A proline juts from a loop on the target, an FeoA family protein from Candidatus Colimorpha enterica. Nearby lie exposed strands and a helical patch of hydrophobic side chains, and a nanobody is modelled across all three. The effects on binding are predictions from computer-built interfaces, so neither structures nor outcomes are measured.

Target: MTRKMSELKPGQSGRVTELHNTGDIRRRLLDLGFTPGSVVRCIGKSPLGDPTAFSVKGTVIAVRRADSEKITVAAEERKDNYR

Starting nanobody: QVQLQESGGGLVQAGGSLRLSCAASGSLSIDSVMGWYRQAPGKEREFVAGILWRTITVYADSVKGRFTISRDNAKNTVYLQMNSLKPEDTAVYYCAVAKLRGGIFVANNPDNWNYWGQGTQVTVSS

Co-folded model of the target and the binder:
């Protein structure tokens, strides 16, 4: 099941499937590790509602909804990763 | 626009504790990010801990479970409580602030932080 990265709630993870971002922002996101197959975890949101902080490859990155909604993720399909 | 002053550094024995403070002058918005970096001799400046906005804390793996970042919003002051100190924690510790405008913020990229303090030395003896 795929969903937008912007739809991840704090504590949820997803594996990047596609990026629909364009231009320089796409290049930067790919360089930061938002690449197909990478696992991202949502850490939390700004008190103003945007941006959202994500963890990818050990790095914490705040990304605006306008950019994170263009990245699709699949649910992390690991053994018992529910809790 | 924002000036940062660290305090609380010093010499401490391994296993000991130390608390760093960083007071920010000037106006900080509720969505500002505050954090700590450190730089040991001969090494690159590395991220230690950040407090995104007011509640989201992030730690480098090397300090997780030992260090705690906190923030006093009324005083615009960030703290770093350092417990179970090791000799490899010896470094100059820098306070930093980022104002998130647009684009992407990367906590462990020093270029994404807008304001820096002058640093305070922490030395952990064995």
């Amino acid at each position: 099941m795929t969903r937008k990265m912007s739809e991840l709630k704090p504590g949820q993870s997803g594996r990047v499937t596609e990026l629909h971002n364009t231009g320089d922002i796409r290049r930067r996101l790919l360089d930061l590790g938002f690449t197909p197959g990478s696992v991202v975890r949502c850490i939390g949101k700004s008190p103003l509602g945007d941006p959202t902080a994500f963890s990818v490859k050990g790095t914490v990155i705040a990304v605006r909804r306008a950019d994170s909604e263009k990245i699709t993720v699949a649910a992390e399909e690991r053994k018992d990763n529910y809790r | 626009q924002v000036q940062l002053q660290e305090s609380g550094g010093g010499l401490v024995q391994a296993g000991g504790s130390l608390r760093l403070s960083c007071a920010a002058s000037g106006s900080l918005s509720i969505d500002s990010v505050m954090g700590w970096y450190r730089q040991a001799p001969g090494k690159e400046r590395e991220f230690v801990a950040g407090i995104l906005w007011r509640t989201i804390t992030v730690y480098a793996d090397s300090v997780k479970g030992r260090f705690t970042i906190s923030r006093d919003n009324a005083k615009n002051t960030v703290y770093l409580q350092m417990n179970s100190l090791k000799p490899e924690d010896t470094a100059v510790y820098y306070c930093a602030v980022a104002k998130l405008r647009g684009g992407i913020f990367v906590a462990n990229n020093p270029d994404n932080w807008n304001y820096w303090g002058q640093g305070t030395q922490v030395t952990v003896s064995s």

Numbering runs sequentially along each chain. Every substitution is made in the nanobody, on the working design, meaning the best one so far.

## Tryptophan at 58

Val58 in CDR2 packs against the target's Val60. What happens when V58W enlarges it? The predicted effect is negative, and the design is set aside. No reliable pose emerges, perhaps because the indole needs more room than this contact offers.

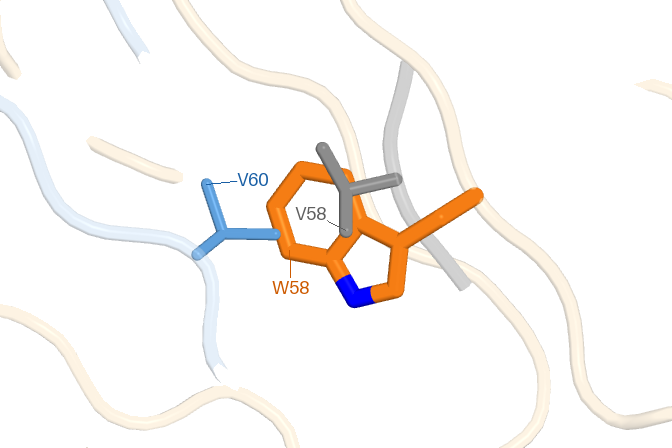
V58W beside target Val60, with the old side chain gray, the new one orange and the target blue. Only one of the repeated predictions is pictured each time, with dashes for its possible hydrogen bonds; the text goes by what most predictions agree on, which may be fewer bonds.

## Leucine at 105

Phe105 in CDR3 rests on target Ala62, and their backbones share a hydrogen bond. Can leucine do the same job in F105L? Computed binding goes down. The bond survives, but the packing disappears, as does binder Asp31's contact with target Leu48. The flat ring probably covers alanine better, and it stays.

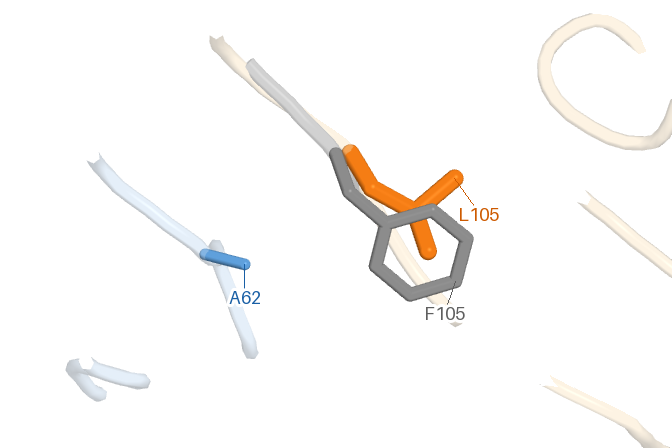
F105L beside target Ala62.

## Isoleucine at 105

How does F105I fare at that same Ala62 contact? It is predicted to diminish binding, and its placement is uncertain. Branching next to the backbone apparently does not make up for the missing ring.

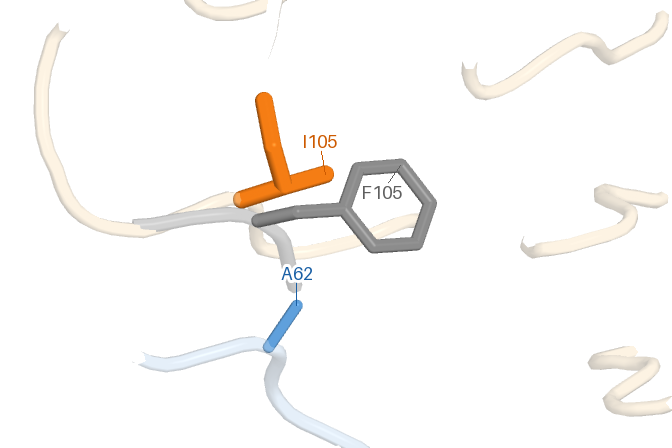
F105I beside target Ala62.

## Valine and leucine in CDR3

Binder Ile104 nestles among the target's helical Ile25, Arg28, Leu29 and Leu32. What if I104V shortens it while F105L replaces the ring over Ala62? Predicted affinity is lower, with no dependable pose. Valine may underfill the patch, but F105L is unfavorable alone and could explain the result.

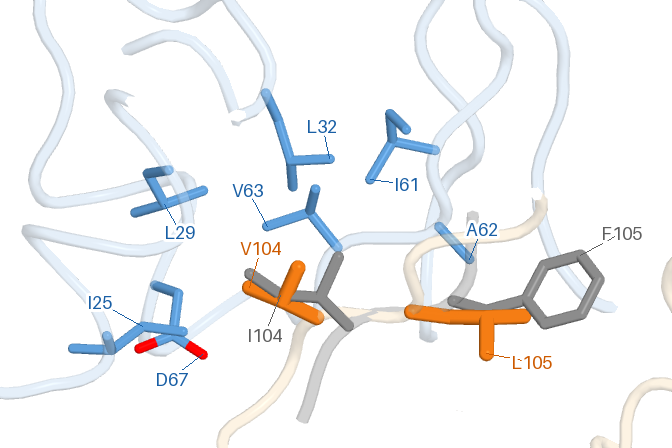
I104V and F105L near target Ile25, Leu29, Leu32 and Ala62.

## Positions 30 and 101

Ile30 in CDR1 lies against target Pro47 and Leu48, while the binder's Arg101 makes a hydrogen bond, involving backbone, to target Arg64. What do I30W and R101Q do together? Computed binding goes down. Trp30 keeps the loop contacts, but Gln101 has no lasting partner and binder Asp31 leaves Leu48. Either loss could matter, and neither substitution is kept.

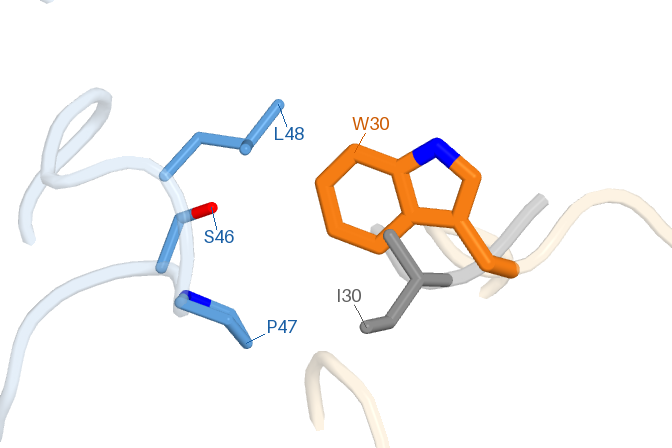
I30W with target Ser46, Pro47 and Leu48.

## Threonine and leucine in CDR3

What if I104T brings a hydroxyl to the helical patch that Ile104 covers, with F105L again over Ala62? The predicted effect is negative, and the model cannot settle on a pose. Polarity should suit that greasy surface poorly, though F105L again clouds the comparison.

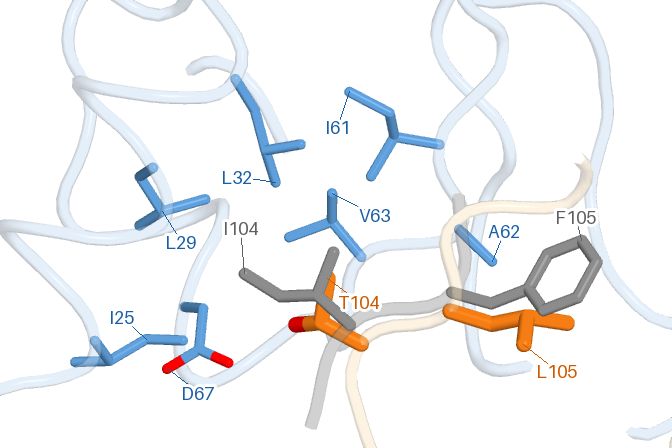
I104T and F105L near target Ile25, Leu29, Leu32 and Ala62.

## Positions 52 and 102

Binder Leu52 grazes target Ala53 and Val60, and binder Gly102 brushes Arg64. How do L52N and G102L play out at such light contacts? Predicted affinity is much lower, without a trustworthy pose. Leucine might crowd a turn that needs glycine, or asparagine might unsettle CDR2. The pair is discarded.

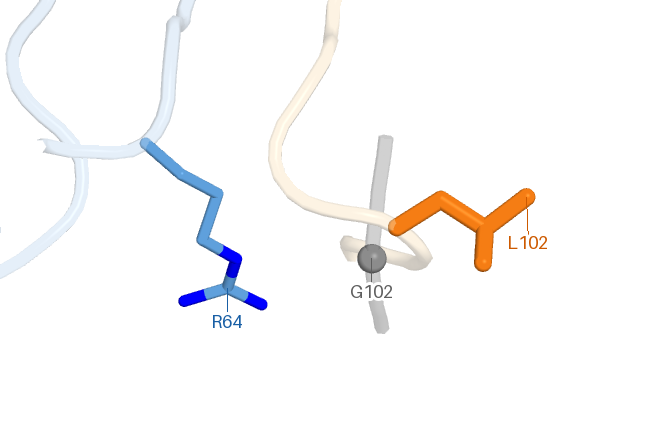
G102L near target Arg64, with the variant laid onto the earlier design's pose.

## Tryptophan at 56

Ile56 in CDR2 sits on the target's strand residues Ile43 and Gly44. What does I56W change? Computed binding holds about level, so isoleucine stays. Tryptophan keeps those partners, reaches Pro10 and hydrogen-bonds to the Lys45 backbone, yet the added contacts bring no clear gain.

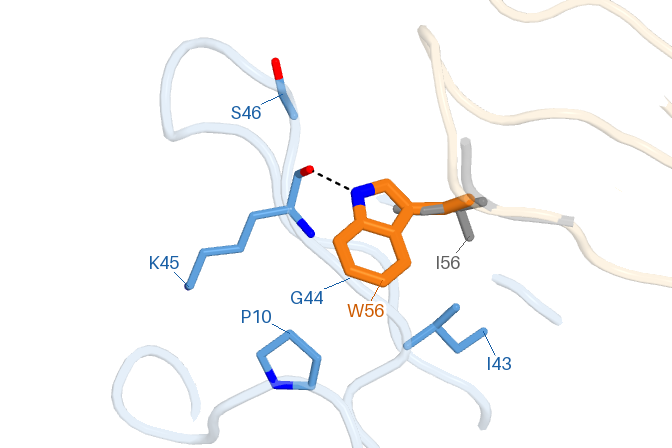
I56W with target Pro10, Ile43, Gly44 and Lys45.

## Arginine at 30

What follows when I30R puts a charge where isoleucine meets target Pro47 and Leu48? Predicted affinity is essentially unchanged, and the substitution is not adopted. Arginine only skims the two residues, suggesting that tight packing here is dispensable.

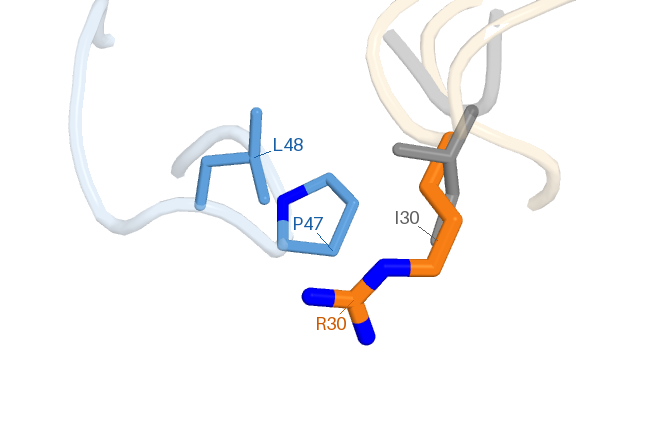
I30R beside target Pro47 and Leu48.

## Aspartate and tyrosine in CDR3

Binder Leu100 leans on target Pro51, and Phe105 on Ala62. How does the interface take the more polar L100D and F105Y? The pair is predicted to diminish binding and leaves the pose in doubt. Burying either a charge or a hydroxyl could be costly, and both are dropped.

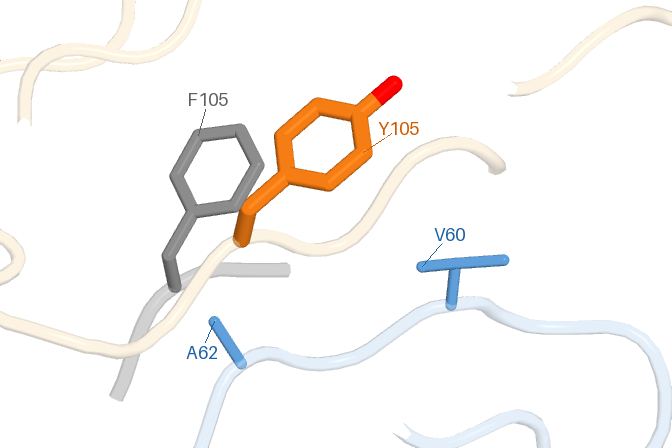
F105Y near target Val60 and Ala62.

## Positions 100 and 108

Binder Asn108 packs against and hydrogen-bonds to target Thr59. What comes of N108T combined with L100G, which removes the side chain on Pro51? The predicted effect is positive, and this becomes the working design.

Gly100 has no steady partner, Thr108 merely grazes Thr59, and binder Ala107 loses its backbone bond to Val60, while binder Trp53 gains target Thr52. The contacts do not explain the improvement, though CDR3 may sit with less strain.

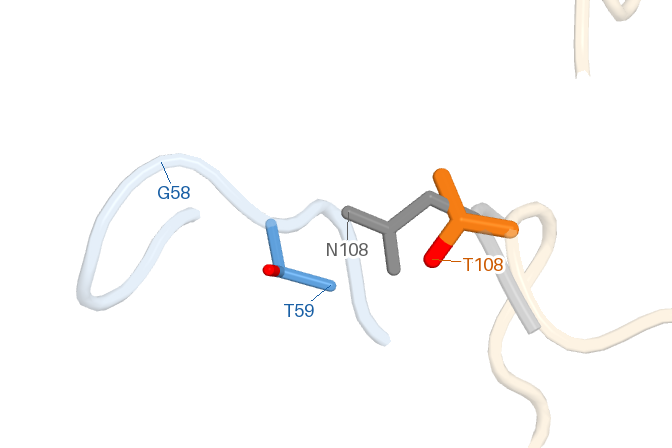
N108T beside target Gly58 and Thr59.

## Positions 55 and 108

Binder Thr55 has no regular target contact, and Thr108 lightly touches Thr59. What happens with T55S and the reversal T108N? Computed binding goes down sharply, although Asn108 packs on Thr59 again and Ser55 remains free. Both designs that change position 108 favor threonine, but each has a second substitution. Both threonines stay.

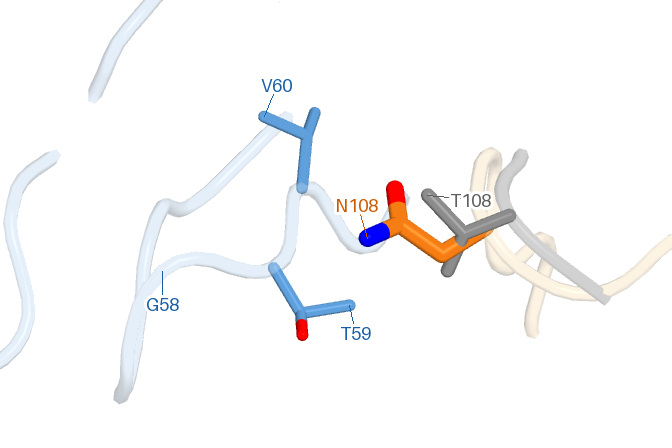
T108N near target Gly58, Thr59 and Val60.

## Positions 30 and 103

Binder Gly103 skims target Ala62, Val63 and Arg64, while Ile30 covers Pro47 and Leu48. What do I30V and G103S bring? They are predicted to boost binding, and both carry forward.

Val30 keeps the loop contacts. Ser103 pairs its backbone with Arg64 and hydrogen-bonds to Asp67, and binder Gly100 gains a backbone hydrogen bond to Arg64. This polar network is a plausible cause, though neither substitution is tested alone.

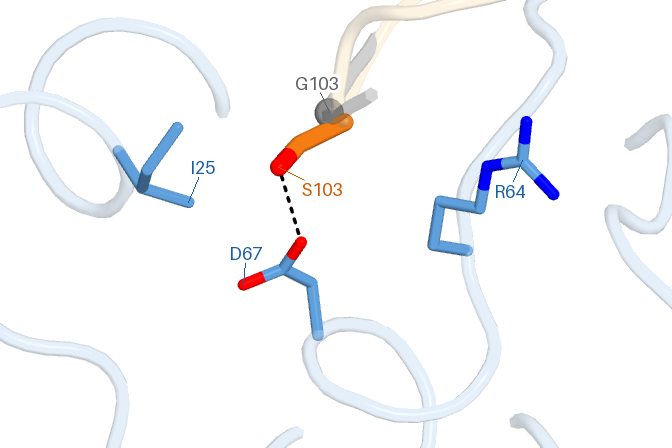
G103S with target Ile25, Arg64 and Asp67.

## Positions 53 and 112

Trp53 in CDR2 spreads over target Lys45, Ser46, Pro47, Pro51, Thr52, Ala53 and Ala62, whereas binder Asn112 has no stable partner. How do W53S and N112D fare? Predicted affinity is lower, so the pair is rejected. Ser53 retains only Pro47, and Asp112 just brushes target Arg28. Losing the indole's broad cover is the likely cost.

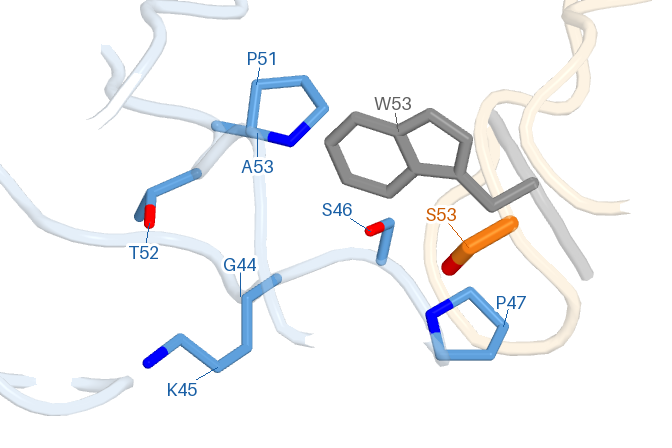
W53S amid target Lys45, Ser46, Pro47, Pro51, Thr52 and Ala53.

## Aspartate at 112

What does N112D do to that unpartnered asparagine's position when Trp53 stays? Computed binding goes up, and the aspartate joins the working design. It forms a salt bridge with target Arg28, which a neutral amide cannot do. This also points to W53S as the liability in the previous design.

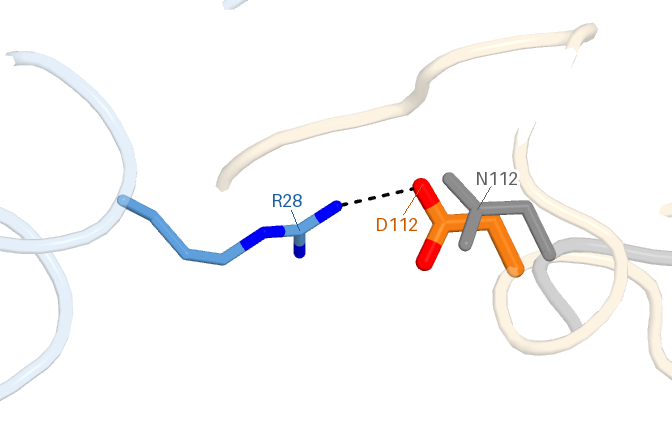
N112D beside target Arg28.

## Positions 28 and 107

The binder's Leu28 makes no persistent target contact, and its Ala107 lightly meets Val60. What results from L28I with A107F? The predicted effect is strongly negative, and neither is kept.

Ile28 stays unengaged, while Phe107 packs on Val60 and bonds to its backbone. CDR2 gains contacts with target Lys45, Leu48 and Pro51, but binder Val30 and Asp31 lose their hold on the Pro47 loop. The bulky ring may tilt the nanobody.

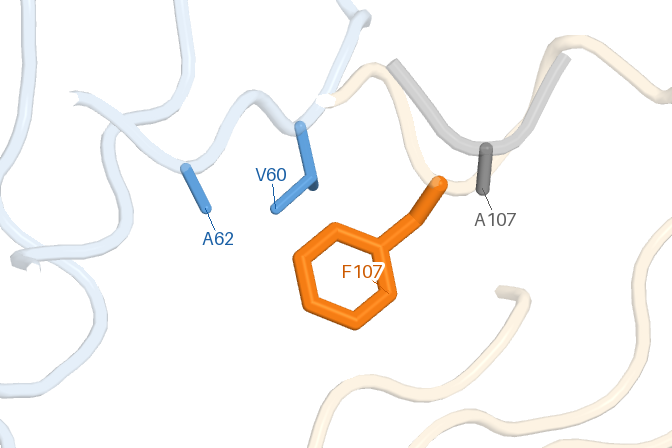
A107F near target Val60 and Ala62.

## Position 56 revisited

Ile56 still lies on target Ile43 and Gly44. How does I56W behave in the current working design? Predicted affinity is far lower, and isoleucine remains. Tryptophan keeps those partners and again bonds to the Lys45 backbone, but it misses Pro10, and binder Arg54 loses target Pro47. Since this substitution was neutral earlier, room for it seems to depend on the rest of the interface.

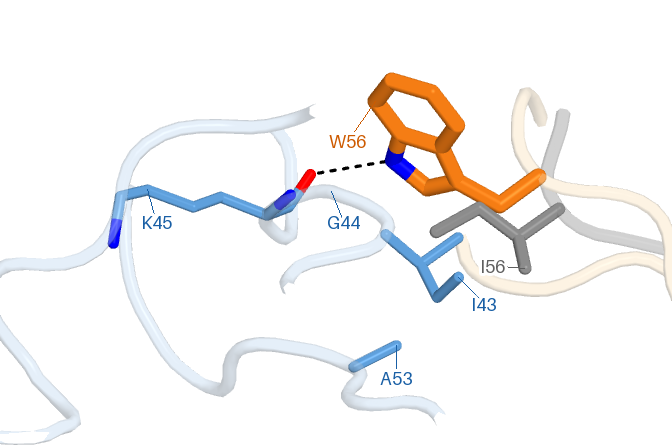
I56W with target Ile43, Gly44, Lys45 and Ala53.

## Positions 28 and 98

Neither Leu28 nor Ala98 of the binder steadily touches the target. What is the effect of L28I with A98S? Computed binding hardly moves, and the pair is not adopted. Both new residues also lack steady contacts. Tolerance of L28I here suggests that A107F caused the earlier large drop.

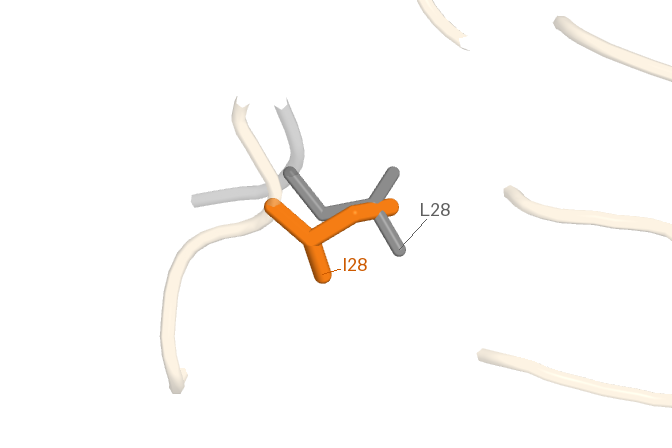
L28I, with no target residue close enough to draw.

## What the predictions favor

The best design carries I30V, L100G, G103S, N108T and N112D. Its predicted affinity is much higher than the starting nanobody's, and its interface is modelled with confidence.

Final nanobody: QVQLQESGGGLVQAGGSLRLSCAASGSLSVDSVMGWYRQAPGKEREFVAGILWRTITVYADSVKGRFTISRDNAKNTVYLQMNSLKPEDTAVYYCAVAKGRGSIFVATNPDDWNYWGQGTQVTVSS

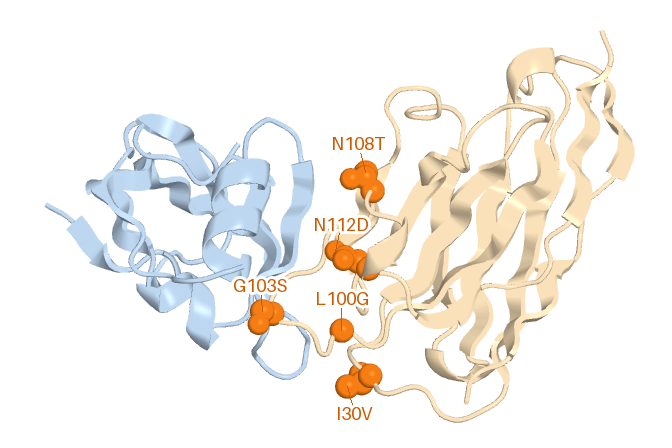
The final complex, with the target pale blue, the binder pale orange and side chains that differ from the start as orange spheres.

The predictions favor a hydrophobic center. The binder's Trp53 covers the Pro47 loop and adjoining strands, Ile104 fills the patch at Ile25, Arg28 and Leu29, and Val106 meets Leu32 and Ile61. Phenylalanine is preferred at 105, although its final contact is a backbone bond to Ala62. Compact hydrophobic side chains serve at binder positions 30, 56 and 58, against target Pro47 and Leu48, Ile43 and Gly44, and Val60 respectively.

Polar residues complete the modelled interface, with an acid at 112 for target Arg28, serine at 103 for Asp67, and backbone bonds to Arg64. Glycine at 100 and threonine at 108 are favored as a pair.

The predictions argue against shrinking binder Trp53, replacing Phe105, or adding large rings at 56, 58 or 107. Against this target, extra contacts alone do not ensure better computed binding.